The antibody Fv in this study covered a surface of an N-acetyltransferase from Ideonella dechloratans that ran from the edge of a β-sheet, across a proline-rich turn, to a helix bearing small nonpolar side chains and a pair of arginines. Nothing was measured at the bench: all structures and outcomes described here were computed.

Target: MSESTEPVIVHNAAASRFETKVNGLLCVASYHLHNGVMDMVHTGVPPALEGRGIAGRLVAAALDHARAQGLKVRPSCSYVAVYMRRHPDTLDLQTR

Starting Fv: VH: QVQLVQSGAEVKKPGSSVKVSCKASGYPLIYSYINWVRQAPGQGLEWIGQIYPEDGYTNYNAKFQGRVTITVDKSTTTAYMELSSLRSEDTAVYFCAGGLYSSSTSALEYWGQGTTVTVSS VL: DIQMTQSPSSLSASVGDRVTITCKASQDIDDEVAWYQQKPGKAPKFLIYYADFLAWGVPDRFSGSGSGTDFTLTISSLQPEDFATYFCQQVYNTPKTFGQGTKLEIK

A model of the two together, with the target as the first chain:
């Protein structure tokens, strides 16, 4: 089997997103932060990188950050809403 | 917030081409697929194709057999759909659409207002 | 291509009624179905994704269910603004095909 390297997830606070670059291609999970709420508003993975679980890792990193910072999460992005339902230990973070 | 604003109505003759624009505004949609869907009068919805604006990757419905070209101007986040060799059955409202989760197989969360294209002799 | 067959093609109902619309896929598509509402002269409105997730801002009288090939959209207590045409869409693969639509009319 080909070796796979887990992508390094970077919190780019200046751009309000979690990101990783794989083979020069940028993958993102973006948010708006206000009043203690991390509003997860976009998740994007380029076509060549689809199906590798990268979106899930970006969302997991964002949720870990929210927990560490005492933030609630609004899952405006459908991927984040699905992720949180499939990972019930994250549901205590969810807000409207 | 995210808005998709399309160009105005077109009246075309059979055999000609039409190019419809879709300007996305809001947060950067360059990392989101833009899809095109049409609806003939009194009919259902038909998916035409999609583009990923950042790298220009496209998927087309084979029904359109190379008559459709979807492009993007990355600097303005404006997508275009060009349909050539128009026939009367191409008379339809053409929508652009996309979503906050960007995958080739994701649902269409945001829709443009539609562009009516009428093909008549 | 995956075909999506909706039923019924139209139905009449009264405000307060419970309404069920079905959609059948020509192959197993797991839960990868979305539902849309469309009023005359307007773009479709996103309602449901992954068969049973309610889109942001959609009233909770709307719900979805199903997996595999058989999917359902339910409106638990019909309101005047719910009279529209409803479409399912498979998002399992491209082309992302729609059902033929169900027109919901006031009785």
């Amino acid at each position: 089997m080909s070796e796979s390297t887990e992508p390094v997830i970077v919190h780019n606070a200046a751009a309000s997103r979690f990101e990783t670059k794989v083979n020069g291609l940028l993958c993102v999970a973006s948010y708006h932060l206000h009043n203690g709420v991390m509003d997860m508003v976009h998740t994007g993975v380029p076509p060549a990188l689809e199906g590798r679980g990268i979106a899930g890792r970006l969302v997991a990193a964002a949720l870990d950050h929210a927990r560490a910072q005492g933030l609630k999460v609004r899952p405006s992005c459908s991927y984040v809403a699905v992720y949180m339902r499939r990972h019930p230990d994250t549901l205590d973070l969810q807000t409207r | 917030q995210v808005q998709l604003v399309q160009s105005g109505a077109e009246v075309k003759k059979p055999g000609s081409s039409v190019k419809v624009s879709c300007k996305a505004s809001g947060y950067p949609l360059i990392y989101s697929y833009i899809n095109w869907v049409r609806q003939a009068p009194g009919q259902g919805l038909e998916w035409i194709g999609q583009i990923y604006p950042e790298d220009g990757y496209t998927n087309y419905n084979a029904k359109f057999q190379g008559r459709v070209t979807i492009t993007v101007d990355k600097s303005t986040t404006t997508a275009y759909m060009e349909l050539s060799s128009l026939r009367s059955e191409d008379t339809a409202v053409y929508f652009c659409a996309g979503g906050l989760y960007s995958s080739s197989t994701s649902a269409l969360e945001y829709w443009g207002q539609g562009t009516t294209v009428t093909v008549s002799s | 291509d995956i075909q999506m067959t909706q039923s019924p093609s139209s139905l009449s109902a009264s405000v307060g009624d419970r309404v069920t619309i079905t959609c059948k896929a020509s192959q197993d598509i797991d839960d990868e179905v979305a539902w849309y509402q469309q009023k005359p002269g307007k773009a479709p409105k996103f309602l449901i994704y992954y068969a049973d997730f309610l889109a942001w801002g959609v009233p909770d009288r709307f719900s979805g269910s199903g997996s595999g090939t058989d999917f359902t959209l339910t409106i638990s207590s019909l309101q005047p603004e719910d009279f529209a045409t409803y479409f399912c869409q498979q998002v399992y693969n491209t082309p992302k095909t729609f059902g033929q639509g169900t027109k919901l009319e006031i009785k």

Residues are numbered sequentially along each chain, not by an antibody numbering scheme. At the outset, the heavy-chain loops lay along the target's His42 to Glu50 stretch and reached Cys77 to Tyr79, while the light chain covered the helix from Ser78 to Arg86. Each variant was built on and compared with the incumbent, the best design up to that point.

## Variant 1: light-chain F53L

F53L, in light-chain CDR-L2, was predicted to destabilize the complex. Phe53 had lain across target Ala81, Val82 and Arg85, whereas leucine reached only Val82 and Arg85. A flat ring can cover both small nonpolar residues and the aliphatic stem of an arginine, and the shorter, branched leucine probably left part of this patch exposed. The starting design remained the incumbent.

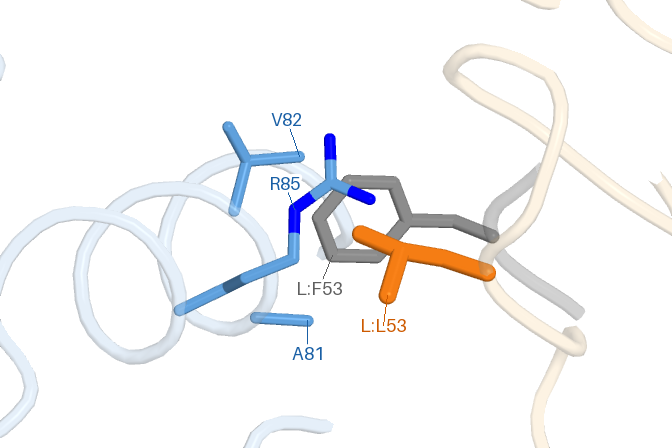
Light-chain F53L beside target Ala81, Val82 and Arg85, with the old side chain in gray, the new one in orange and target residues in blue. Dashes in these pictures mark polar contacts in a single prediction; some don't hold up in repeat predictions, and the text doesn't count them.

## Variant 2: heavy-chain S104F + light-chain Y50F

Heavy-chain S104F + light-chain Y50F was predicted to destabilize the complex severely. Heavy-chain Ser104, in CDR-H3, had hydrogen-bonded to target Glu50 through both backbone and side chain, and light-chain Tyr50, in CDR-L2, had rested on target Val82. The variant could not be placed reliably on the target, so its contacts were unknown. Replacing a hydroxyl with a bulky nonpolar ring beside a carboxylate was a plausible cost, but the two mutations could not be judged separately. Both were discarded.

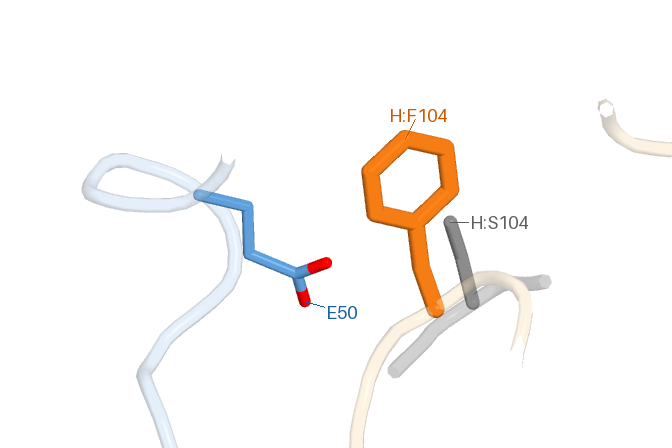
Heavy-chain S104F near target Glu50.

## Variant 3: heavy-chain S32T

The conservative CDR-H1 mutation S32T was also predicted to destabilize the complex. Threonine hydrogen-bonded to target His42 just as serine had, so the contacts did not explain the loss. Its extra methyl group may have fitted the loop less well. Serine stayed.

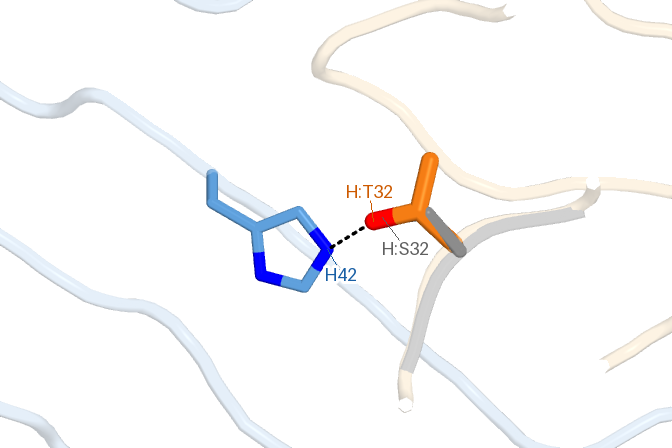
Heavy-chain S32T next to target His42.

## Variant 4: heavy-chain S102A + S103D

Together, S102A + S103D in heavy-chain CDR-H3 had a predicted destabilizing effect. Ala102 preserved the backbone pairing with target Thr43 and added contact with Gly44, and heavy-chain Pro28 settled against target His42. However, where Ser103 had only grazed target Glu50, Asp103 brought a negative charge close to it. Repulsion between the carboxylates was a likely cause, although neither mutation was tested alone. The incumbent was unchanged.

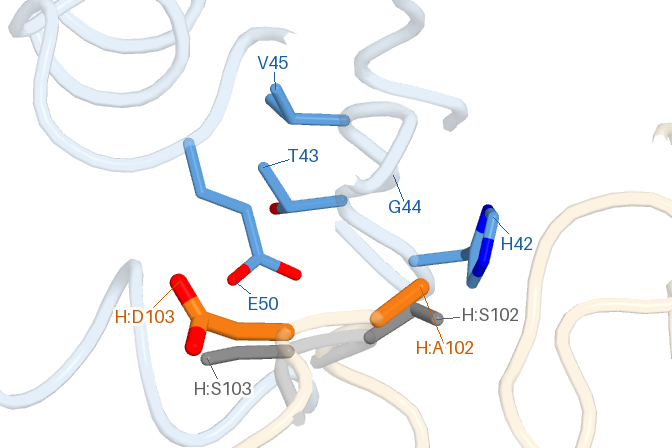
Heavy-chain S102A + S103D with target His42 to Val45 and Glu50.

## Variant 5: light-chain D31H

D31H, in light-chain CDR-L1, was predicted to stabilize the complex. Asp31 had formed a salt bridge with target Arg86, while histidine made no lasting contact with the target, so the contacts alone did not account for the gain. Exposed salt bridges often contribute little, because both charges must give up favorable interactions with water, and that may have applied here. This variant became the incumbent.

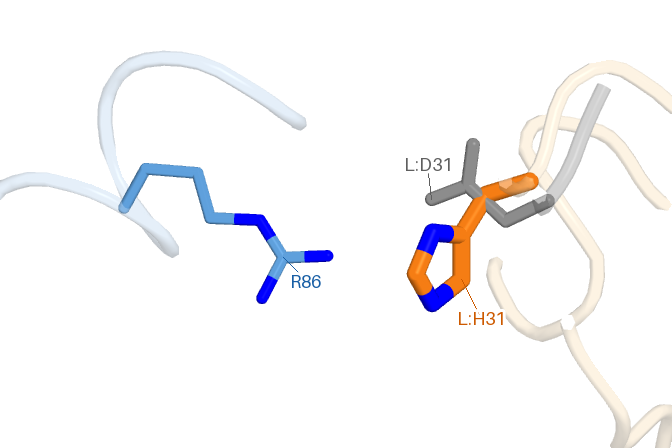
Light-chain D31H near target Arg86.

## Variant 6: light-chain F53L

On the new incumbent, light-chain F53L was again predicted to destabilize the complex. As before, leucine touched target Val82 and Arg85 but lost Ala81. The same result in a second background supported the inference that this patch suited the broader ring, and Phe53 was retained.

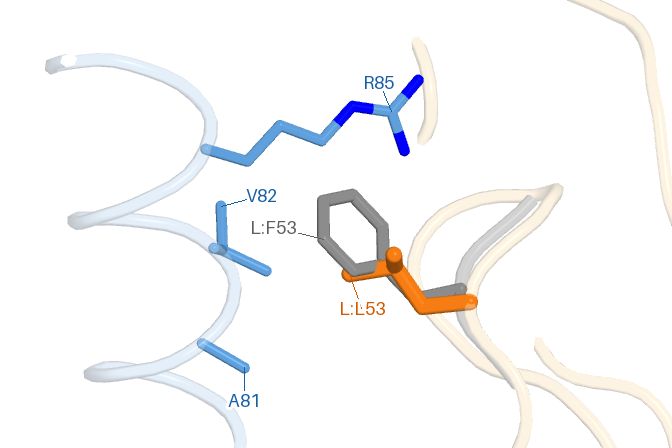
Light-chain F53L against target Ala81, Val82 and Arg85.

## Variant 7: heavy-chain S102T

Predicted stability fell with heavy-chain S102T. Threonine kept the backbone pairing with target Thr43 and even added a hydrogen bond to His42, leaving no obvious explanation among the contacts. A β-branched side chain may have been awkward where CDR-H3 ran so close to the target strand. The mutation was dropped.

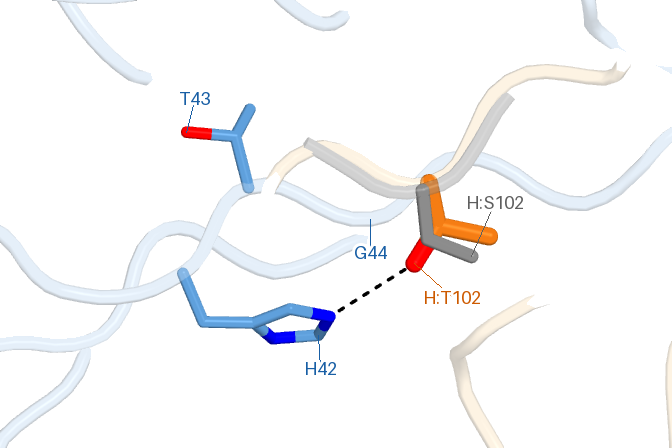
Heavy-chain S102T alongside target His42, Thr43 and Gly44.

## Variant 8: heavy-chain L100S

L100S, in heavy-chain CDR-H3, was predicted to make the complex more stable. Leu100 had packed against target Val41 and Cys77 while its backbone paired with Thr43. Serine gave up Val41, kept the other interactions, and hydrogen-bonded to both the backbone and the side chain of target Ser78. Elsewhere in the heavy chain, Pro28 gained contact with target His42, and Tyr33 lost its packing on target Pro47.

The site apparently offered polar partners that a small hydroxyl could satisfy and leucine could not. Ser100 joined light-chain His31 in the incumbent.

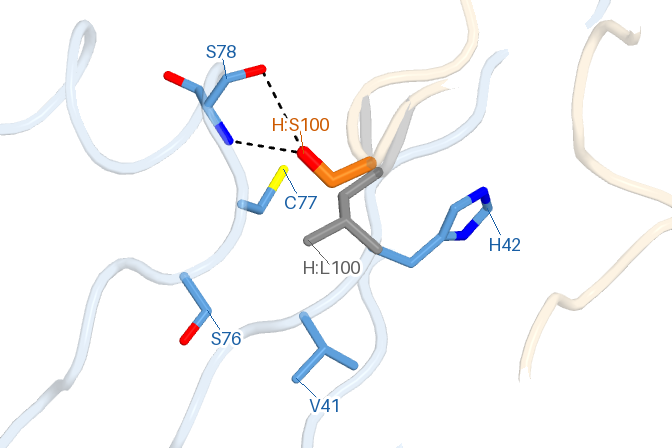
Heavy-chain L100S among target Val41, His42, Ser76, Cys77 and Ser78.

## Variant 9: heavy-chain Y52L + S102V

A large predicted destabilization followed heavy-chain Y52L + S102V. Tyr52, in CDR-H2, had packed on target Pro46 and Pro47, and Ser102 had paired with the Thr43 backbone. No dependable binding arrangement emerged for the variant. Aromatic rings stack well on prolines, and valine is β-branched like the threonine tried at position 102, so either mutation could have contributed. Neither was kept.

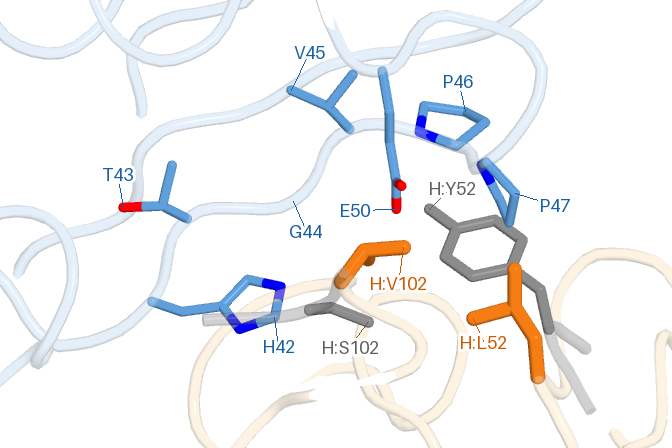
Heavy-chain Y52L + S102V with target His42 to Pro47 and Glu50.

## Variant 10: heavy-chain S100A

Heavy-chain S100A was predicted to destabilize the complex. Alanine retained the backbone pairing with target Thr43 and the contact with Cys77, but could not hydrogen-bond to Ser78. Because the two side chains differ only by a hydroxyl, this suggested that serine's advantage involved polar bonding and not merely small size. The incumbent kept Ser100.

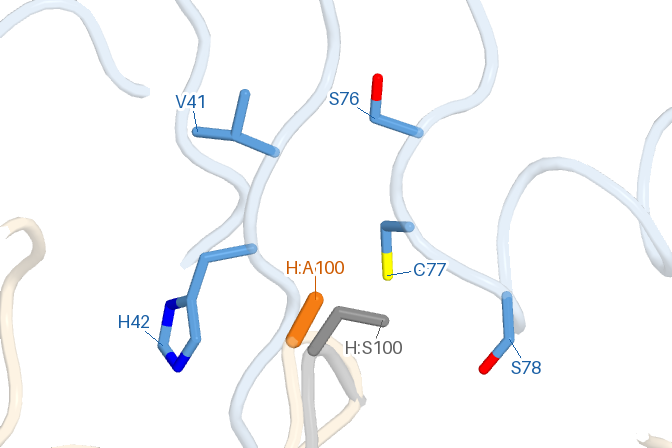
Heavy-chain S100A among target Val41, His42, Ser76, Cys77 and Ser78.

## Variant 11: heavy-chain Y101F

Y101F, in heavy-chain CDR-H3, left the predicted stability essentially unchanged. Phenylalanine packed on target Thr43 and Tyr79 as tyrosine had, and heavy-chain Tyr33 regained contact with target Pro47. The ring seemed to do the work here, with the hydroxyl dispensable. With no clear gain, Tyr101 stayed.

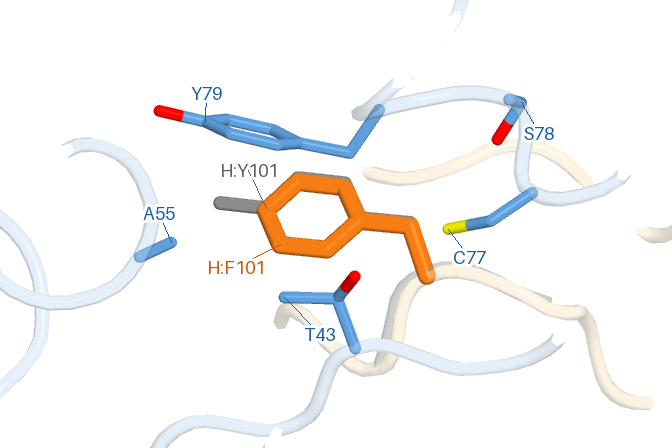
Heavy-chain Y101F with target Thr43, Ala55, Cys77, Ser78 and Tyr79.

## Variant 12: heavy-chain A107P

Heavy-chain A107P was predicted to be roughly neutral. Neither alanine nor proline at this CDR-H3 position made sustained contact with the target. Heavy-chain Tyr33 regained target Pro47, while heavy-chain Ser100 lost its bond to the side chain of target Ser78 but held the one to its backbone. The loop apparently tolerated proline without benefiting, and the mutation was not carried forward.

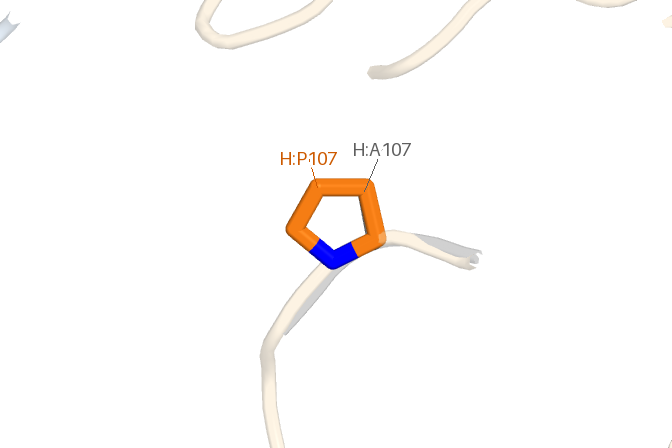
Heavy-chain A107P, with no target residue near enough to be drawn.

## Variant 13: heavy-chain S100H + light-chain Y49G

With heavy-chain S100H + light-chain Y49G, the complex was predicted to be far less stable. Heavy-chain Ser100 had fitted against target Thr43, Cys77 and Ser78, and light-chain Tyr49, a framework residue, had covered target Ser78 and Val82. The variant's position on the target was too uncertain to assign contacts. Histidine may have crowded the site, and glycine removed an entire aromatic side chain, but their shares of the loss were unknown. The incumbent stood.

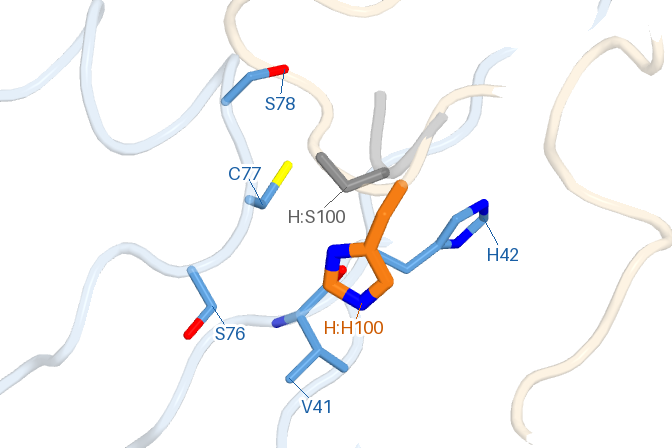
Heavy-chain S100H, overlaid on the earlier design's pose, with target Val41, His42, Ser76, Cys77 and Ser78.

## Variant 14: heavy-chain P28S + P53I

Heavy-chain P28S + P53I was predicted to stabilize the complex. In CDR-H1, Pro28 had leaned on target His42, whereas Ser28 hydrogen-bonded to target Ser30. Position 53, in CDR-H2, had no persistent target contact before or after. Nearby, heavy-chain Tyr27 gained packing on target His32, and the bond from heavy-chain Ser32 to target His42 disappeared as the heavy-chain Ser100 backbone formed one to that residue.

Replacing prolines frees the backbone, which may have let the loops settle better against the sheet. Neither mutation could be credited individually, and both entered the incumbent.

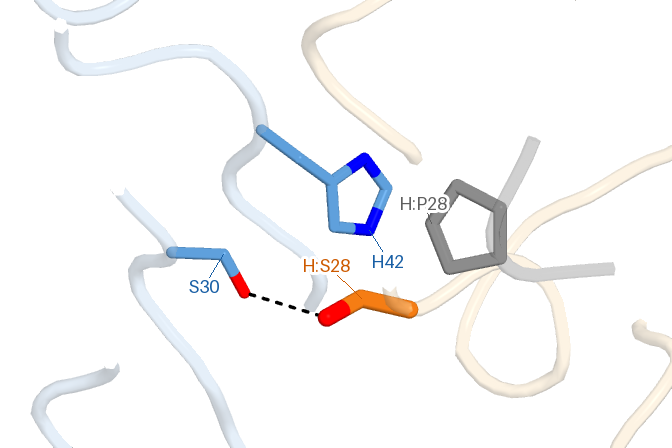
Heavy-chain P28S near target Ser30 and His42.

## Variant 15: light-chain Y50I

For light-chain Y50I, the prediction was a less stable complex. In the incumbent, Tyr50 packed on target Val82 and Arg86 and also hydrogen-bonded to Arg86. Isoleucine kept only Val82, probably because it lacked both the reach and the hydroxyl needed to engage the arginine. A new bond from light-chain Tyr49 to the backbone of target Ser78 did not compensate, and Tyr50 was retained.

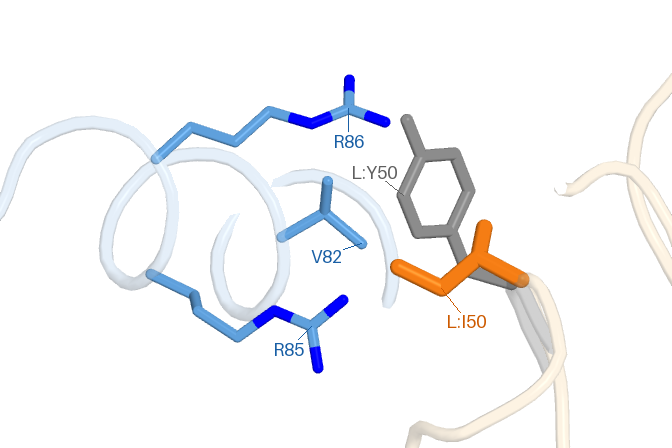
Light-chain Y50I beside target Val82, Arg85 and Arg86.

## Variant 16: heavy-chain S100L

The reversion S100L in the heavy chain was predicted to destabilize the complex. Leucine packed on target Val41, Ser76 and Cys77 and still paired with Thr43, but the hydrogen bonds to His42 and Ser78 were lost, as was the one between heavy-chain Ser28 and target Ser30. Extra nonpolar contact again seemed a poor exchange for serine's polar interactions. The incumbent was unchanged.

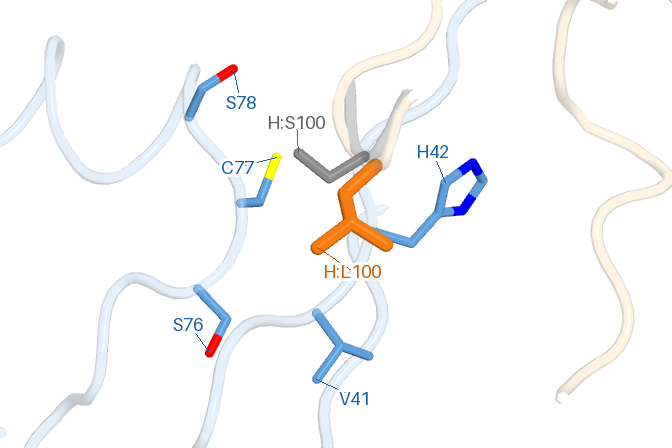
Heavy-chain S100L among target Val41, His42, Ser76, Cys77 and Ser78.

## Variant 17: heavy-chain S100G + light-chain H31D

Heavy-chain S100G + light-chain H31D was predicted to destabilize the complex strongly. Heavy-chain Gly100 kept the backbone bonds to target His42 and Thr43 but lost Cys77 and Ser78. Light-chain Asp31 restored the salt bridge to target Arg86, while light-chain Tyr50 lost its hydrogen bond to that arginine, hinting at competition for it. Light-chain Trp56 picked up contact with target Arg74. The outcome agreed with earlier results at both mutated positions, though it could not be divided between them. Both mutations were rejected.

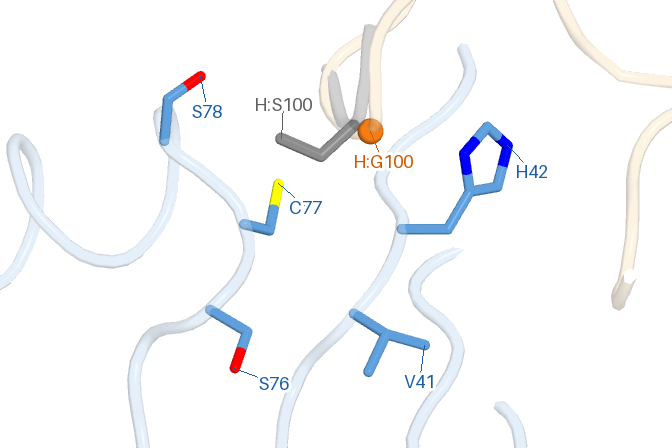
Heavy-chain S100G among target Val41, His42, Ser76, Cys77 and Ser78.

## The final design

Variant 14 was the best overall, carrying heavy-chain P28S + P53I + L100S and light-chain D31H. Its interface was modelled with confidence, and its complex was predicted to be far more stable than the starting one.

Final Fv: VH: QVQLVQSGAEVKKPGSSVKVSCKASGYSLIYSYINWVRQAPGQGLEWIGQIYIEDGYTNYNAKFQGRVTITVDKSTTTAYMELSSLRSEDTAVYFCAGGSYSSSTSALEYWGQGTTVTVSS VL: DIQMTQSPSSLSASVGDRVTITCKASQDIDHEVAWYQQKPGKAPKFLIYYADFLAWGVPDRFSGSGSGTDFTLTISSLQPEDFATYFCQQVYNTPKTFGQGTKLEIK

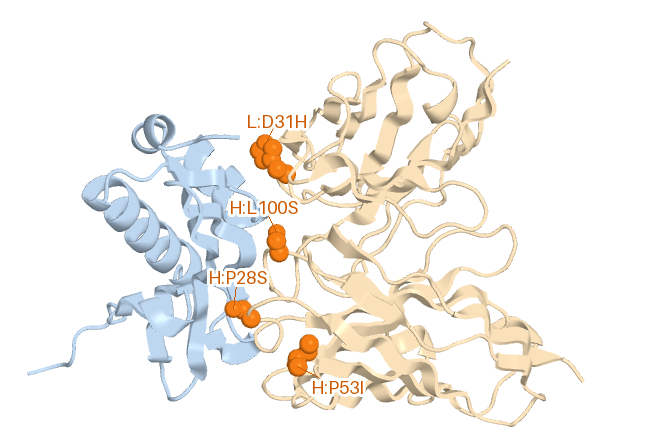
The whole final complex, with the target in pale blue, the binder in pale orange and side chains that differ from the start as orange spheres.

## What this target wants from a binder

The predictions favored a CDR-H3 that paired its backbone with the target strand at His42, Thr43 and Val45. Heavy-chain position 100 did best with serine, whose small hydroxyl reached target Ser78; leucine and alanine were both inferior. Position 101 accepted either tyrosine or phenylalanine against target Thr43 and Tyr79, and position 102 preferred serine to threonine. Target Glu50 was met by hydrogen-bond donors, heavy-chain Tyr33 and Ser104, while heavy-chain Tyr52 and Tyr57 covered the target's proline turn. Heavy-chain Ser28 and Ile53 were favored as a pair.

On the target helix, the predictions favored broad aromatic side chains: light-chain Phe53 over Ala81, Val82 and Arg85, and light-chain Tyr50 over Val82 and Arg86. Light-chain Tyr49 and the salt bridge from light-chain Asp52 to target Arg85 completed that patch, though neither was tested alone. At light-chain position 31, histidine was preferred to a salt-bridging aspartate.

The predictions argued against aliphatic replacements for light-chain Tyr50 and Phe53, and against threonine at heavy-chain positions 32 and 102. More tentatively, since the evidence came from paired mutations, they also disfavored acidic or bulky nonpolar side chains next to target Glu50.